# Side-chain replacements in a nanobody against the terminase small subunit

Our target is the terminase small subunit from Mycobacteriaceae.

Target sequence: MPTKPRGLKAAGTRLWETVNDEFDLDNEPHKLEVLTHACRVSDAVAKLERAAAKEPLTAKGSTGQLVIHPLIGEVRAQRALLAQLIARLNFEGQEAD

Starting nanobody, numbered sequentially along the chain: QVQLQESGGGLVQAGGSLRLSCTTSGFTSRTTIGSWFRQAPGEEREFVGEIGYSGRYTRYADSVKGRFTISRDNAKNTFYLQMNSLKTEDTAVYYCARYGFYVPNPLTDPDVPWGQGTQVTVSS

All the structures and verdicts here come from computed predictions of the interface, with nothing measured.

## G52E

We begin in CDR2 with G52E, which is computed to be strongly unfavorable. The original glycine only grazes target E22, and with glutamate there the nanobody cannot be placed reliably. We therefore have no new contacts to read, but we can infer that space is tight and that a negative charge beside E22 may add to the trouble. The starting design remains our baseline.

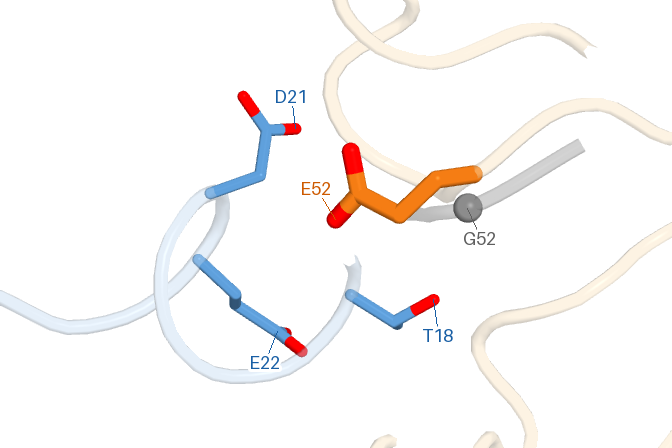
G52E near target T18, D21 and E22, with the old residue in gray, the new side chain in orange and target residues in blue. Dashes in these pictures mark polar contacts in a single prediction; the description keeps to bonds found in a majority of the models.

## T31R

Next comes T31R in CDR1, and predicted binding is essentially unchanged. Threonine rests against target F23; arginine keeps that contact and adds a salt bridge to target E22. Elsewhere, binder I33 and S54 gain contacts, while binder F101 loses target L15, T18 and I86. The gains and losses may cancel, and we keep the baseline.

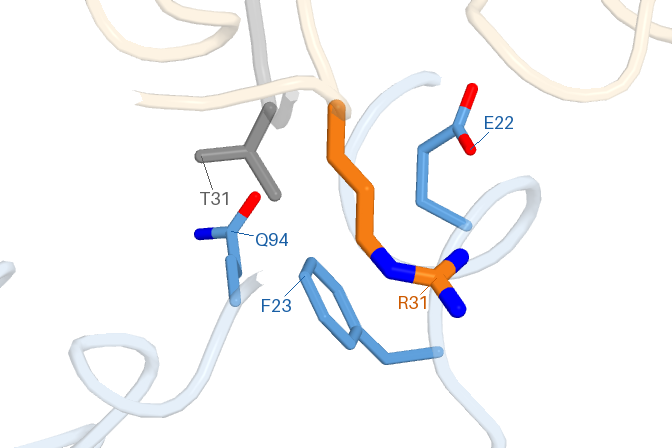
T31R with target E22, F23 and Q94.

## R30P and G100R

This mutant pairs R30P in CDR1 with G100R in CDR3, and is computed to be neutral. Proline gives up the salt bridge to target E95 and only brushes A96. Binder position 100 makes no lasting contact as either residue. The nanobody shifts, and its T31 finds a hydrogen bond to target E22, so rearrangement may cover the loss. Neither replacement is kept.

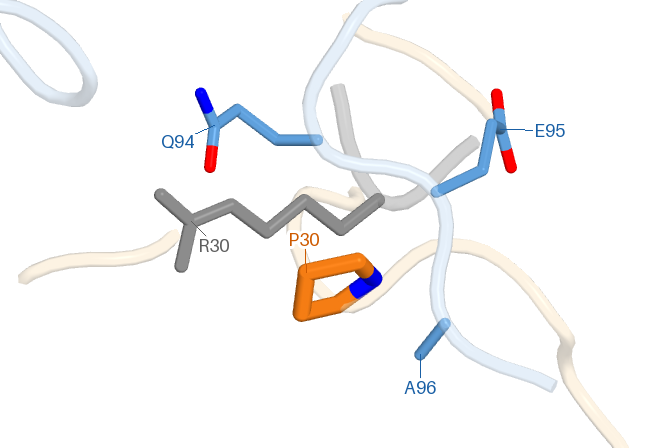
R30P with target Q94, E95 and A96.

## P104S

P104S, in CDR3, is expected to leave affinity about where it is. Proline lies against the hydrophobic target residues V45 and L82, whereas serine only skims R14, S42, V45 and E49. That packing seems dispensable in this setting, though removing it gains nothing. We stay with proline.

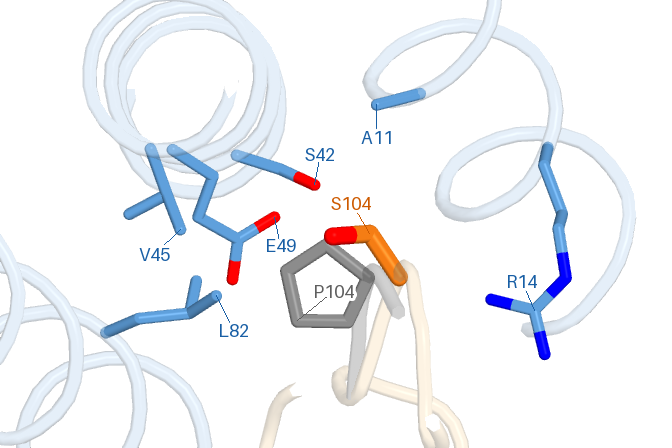
P104S among target R14, S42, V45, E49 and L82.

## F101M

Staying in CDR3, we try F101M and get a comparable predicted binder. Phenylalanine covers a largely hydrophobic target patch of L15, T18, V19, I86 and F91. Methionine keeps L15 and V19, and its backbone hydrogen-bonds to target R14, while binder T31 and Y102 pick up packing. An aromatic ring is apparently optional here. The baseline stands.

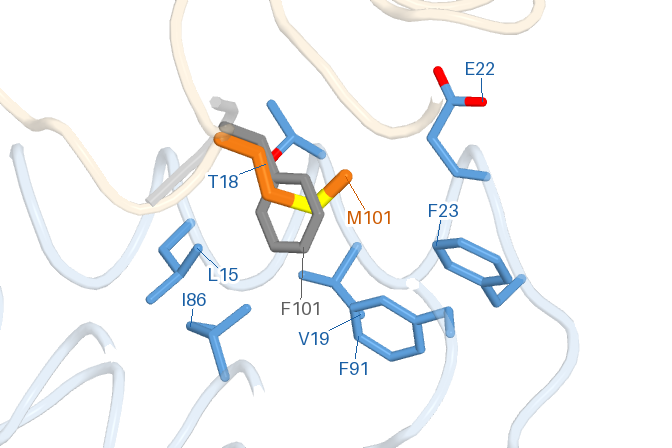
F101M facing target L15, T18, V19, I86 and F91.

## S54T

Back in CDR2, S54T is expected to enhance affinity. Serine holds target E22 through a backbone hydrogen bond. Threonine keeps it, adds a side-chain hydrogen bond, and packs against the same glutamate. Notice the neighbors too: binder R56 and Y57 now offer backbone hydrogen bonds to E22, and Y57 packs against it.

Threonine retains a hydroxyl, but its branched side chain has less freedom, so it may steady the loop around the carboxylate. This mutant becomes the baseline.

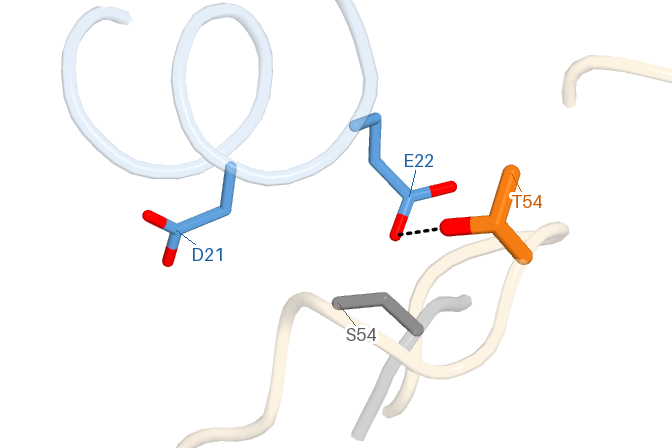
S54T beside target D21 and E22.

## G52Y and F101L

Combining G52Y in CDR2 with F101L in CDR3 gives a much poorer predicted binder. In the baseline, glycine lightly touches target E22 and phenylalanine spans the hydrophobic patch; for the mutant, no trustworthy arrangement emerges. After G52E, crowding at position 52 is the natural suspect, but we cannot separate it from the effect of leucine. We discard both.

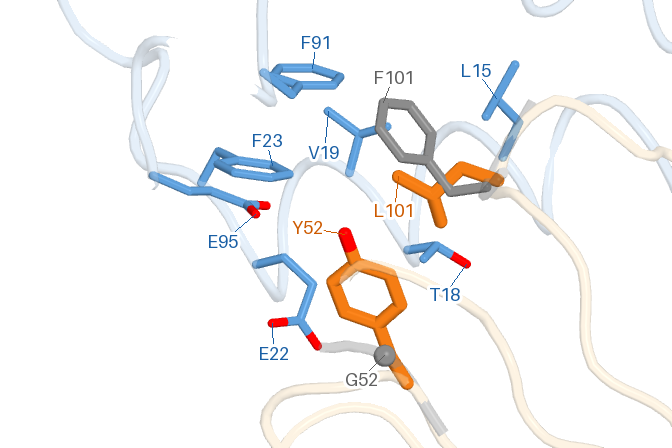
G52Y and F101L with target L15, T18, V19, E22, F23 and F91.

## T31Y

T31Y in CDR1 makes no appreciable difference to predicted affinity. In this baseline, threonine contacts target F23, F91 and E92, with a hydrogen bond to E92. Tyrosine keeps both aromatic partners and exchanges E92 for A96. The site seems to have room for a ring without rewarding it, so threonine stays.

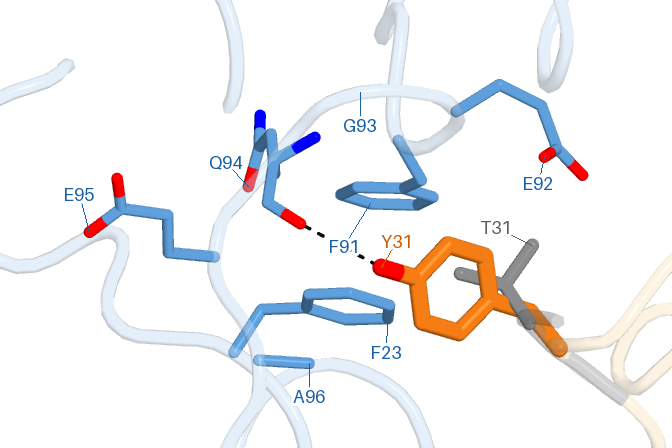
T31Y with target F23, F91, E92 and A96.

## G52L

Now consider G52L in CDR2, which is expected to reduce affinity. Glycine sits just within reach of target E22, and with leucine the modelled complex is too uncertain to read. Leucine is uncharged, so repulsion cannot be the whole story at this position. Lack of room would fit glutamate, tyrosine and leucine alike. We keep glycine.

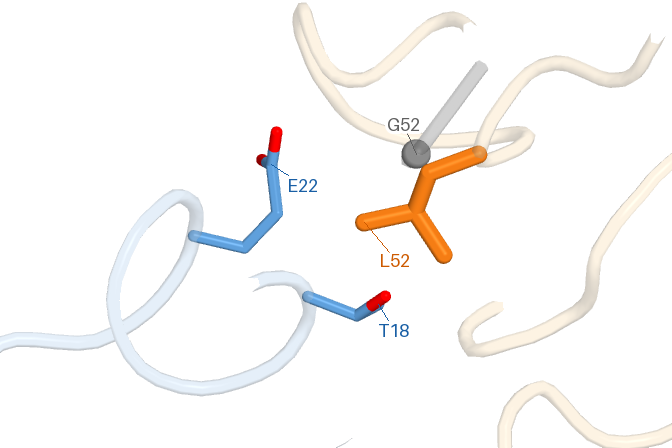
G52L near target T18 and E22.

## T108L

Moving to CDR3, T108L is computed to be favorable. Threonine hydrogen-bonds to target E49 and R79. Leucine gives up those side-chain bonds, packs against E49 and preserves the backbone hydrogen bond to R79.

Why might a nonpolar residue suit charged neighbors? Their side chains have hydrocarbon stems to pack against, and hydrogen bonds that compete with water often yield little net gain. That may be the trade here. T108L joins S54T in the baseline.

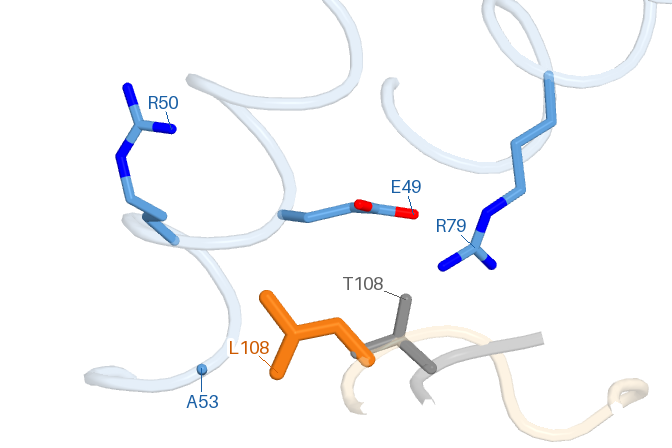
T108L with target E49, R50, A53 and R79.

## R30K and R56N

With R30K in CDR1 and R56N in CDR2, predicted affinity holds level. Lysine still lies against target E95, but the salt bridge goes. Asparagine keeps the hydrogen bond to the backbone of target D21 and loses the one to the backbone of E22. It also packs against D21, and its own backbone still bonds to E22. Neither arginine looks essential, but we leave the baseline as it is.

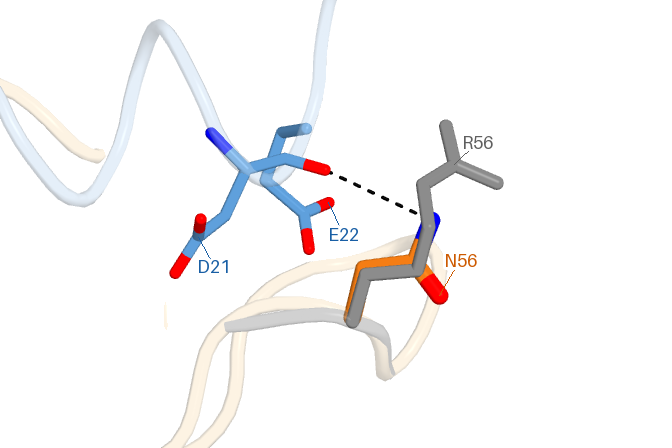
R56N beside target D21 and E22.

## R30G and L108T

Here R30G in CDR1 accompanies L108T in CDR3, and the pair is computed to be unfavorable. Glycine loses the packing and salt bridge with target E95, while the restored threonine keeps neither of leucine's contacts with target E49 and R79. The nanobody moves, and its Y53 and T54 lose their hydrogen bonds to target E22, although binder T32 gains one.

Undoing T108L plausibly costs something, and glycine may loosen CDR1, but we cannot apportion the effect. Neither replacement goes forward.

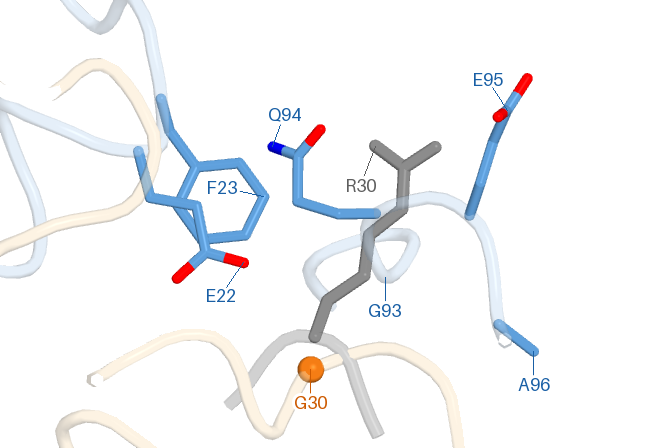
R30G with target E22, G93, Q94 and E95.

## T54S and D109N

T54S in CDR2 together with D109N in CDR3 yields a similar predicted binder. Serine retains both hydrogen bonds to target E22, but its packing there goes, as do the backbone bonds from binder R56 and Y57. Asparagine has little of aspartate's contact with target R79, yet removes a negative charge near target E49. That relief might offset the looser CDR2, though the pair cannot prove it. The baseline keeps T54 and D109.

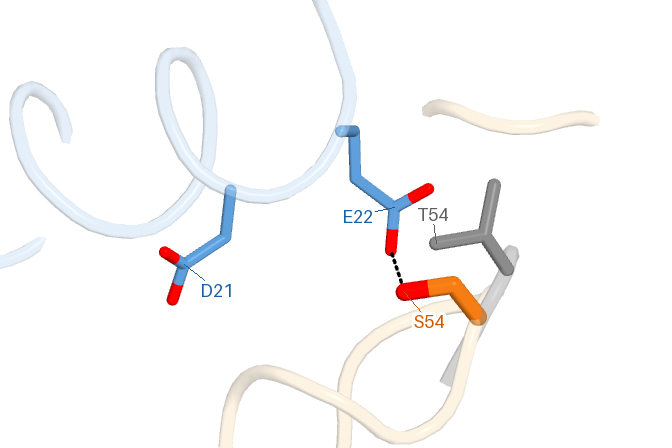
T54S beside target D21 and E22.

## Y102I and P104Q

Two CDR3 replacements, Y102I and P104Q, are together expected to reduce affinity. Isoleucine reaches the same target residues as tyrosine: L82, A83 and I86. Glutamine exchanges proline's packing against target V45 for hydrogen bonds to S42.

Those local contacts do not explain the decline. Farther away, binder T32 and I33 gain contacts, but binder R30 loses target E95 and binder Y53 loses its bond to target E22. The pair may disturb how the other loops sit, and we drop both.

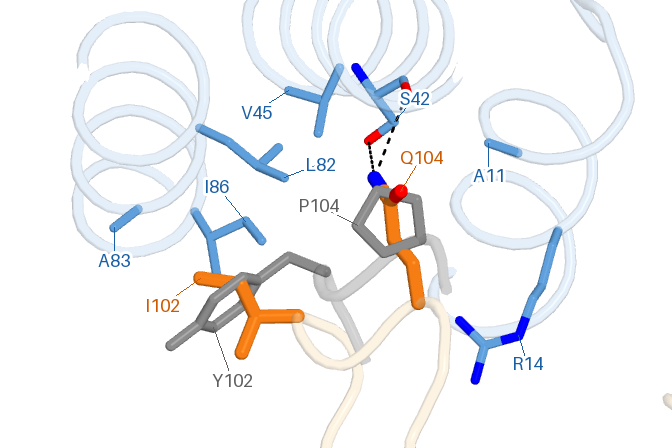
Y102I and P104Q with target S42, V45, L82, A83 and I86.

## R30K

On its own, R30K in CDR1 is computed to be neutral. Lysine again preserves the packing against target E95 without arginine's salt bridge. With no second replacement involved, we have better grounds to think this bridge contributes little. The baseline is unchanged.

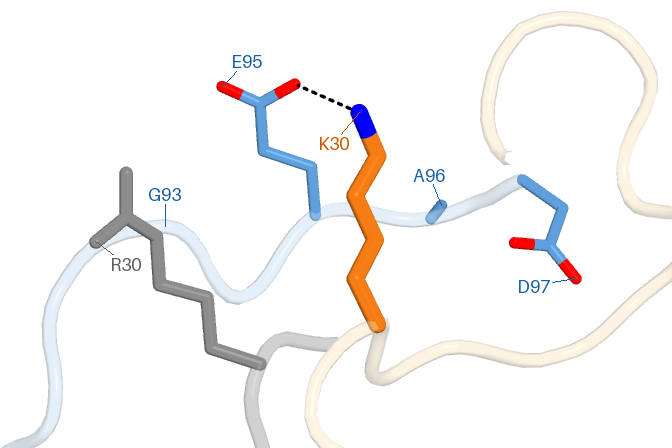
R30K, with the old binder laid onto the new pose, near target G93, E95, A96 and D97.

## Y57H and F101I

Y57H in CDR2 plus F101I in CDR3 gives a better predicted binder. Tyrosine packs against target E17, T18, D21 and E22. Histidine lets go of E17, keeps the others along with the backbone bond to E22, and adds hydrogen bonds to T18 and D21.

Isoleucine contacts only target T18 and V19, giving up much of phenylalanine's patch and a backbone bond to R14. Elsewhere, binder R59 gains packing against target R14, and binder R30 loses its salt bridge. Histidine's polar ring may suit this polar stretch of helix, but neither replacement is tested alone, so the credit belongs to the pair. Both are carried forward.

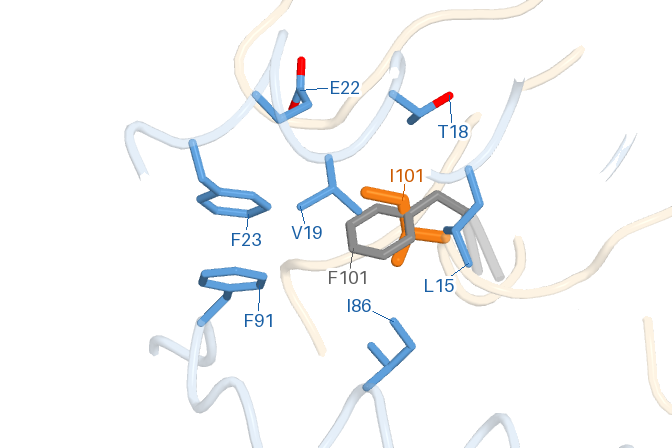
F101I facing target L15, T18, V19, F23, I86 and F91.

## S54T, Y57H, F101I and T108L together

The best design of the series carries these four replacements and is a far better predicted binder than the start, with a confidently modelled interface.

Its sequence: QVQLQESGGGLVQAGGSLRLSCTTSGFTSRTTIGSWFRQAPGEEREFVGEIGYTGRHTRYADSVKGRFTISRDNAKNTFYLQMNSLKTEDTAVYYCARYGIYVPNPLLDPDVPWGQGTQVTVSS

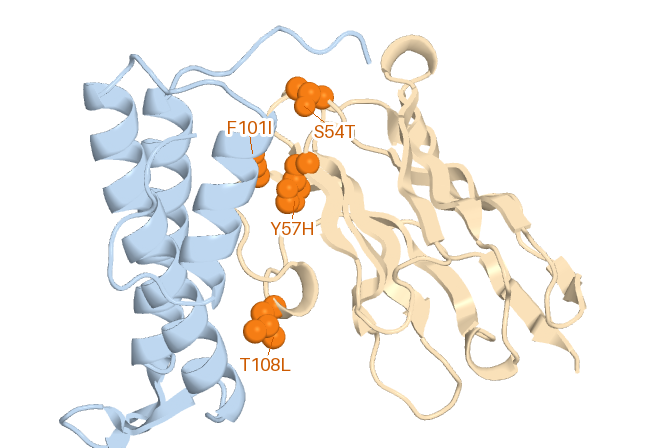
The whole final complex, with the target in pale blue, the binder in pale orange and side chains that differ from the start as orange spheres.

## What this target wants from a binder

The predictions favor a CDR2 that closes around target E22, using backbone hydrogen bonds from binder positions 53, 54, 56 and 57. They prefer glycine at 52 and the small, branched, hydroxyl-bearing threonine at 54. Histidine at 57, bonding to target T18 and D21, is favored in company with isoleucine at 101.

In CDR3, they favor hydrophobic packing: binder position 101 against target T18 and V19, where several nonpolar shapes serve; binder Y102 against target L82, A83 and I86; and leucine at 108 against target E49. Backbone hydrogen bonds to target R14 and R79 accompany that packing. CDR1 is more permissive, accepting quite different side chains at 31, all of which touch target F23.

As for what to avoid, the predictions argue against bulk at binder position 52, against Y102I with P104Q, and against R30G with L108T. Both of those pairs loosen the modelled hold of CDR2 on E22. An added salt bridge or hydrogen bond does not by itself improve predicted binding, so we should judge each replacement by what happens across all three loops.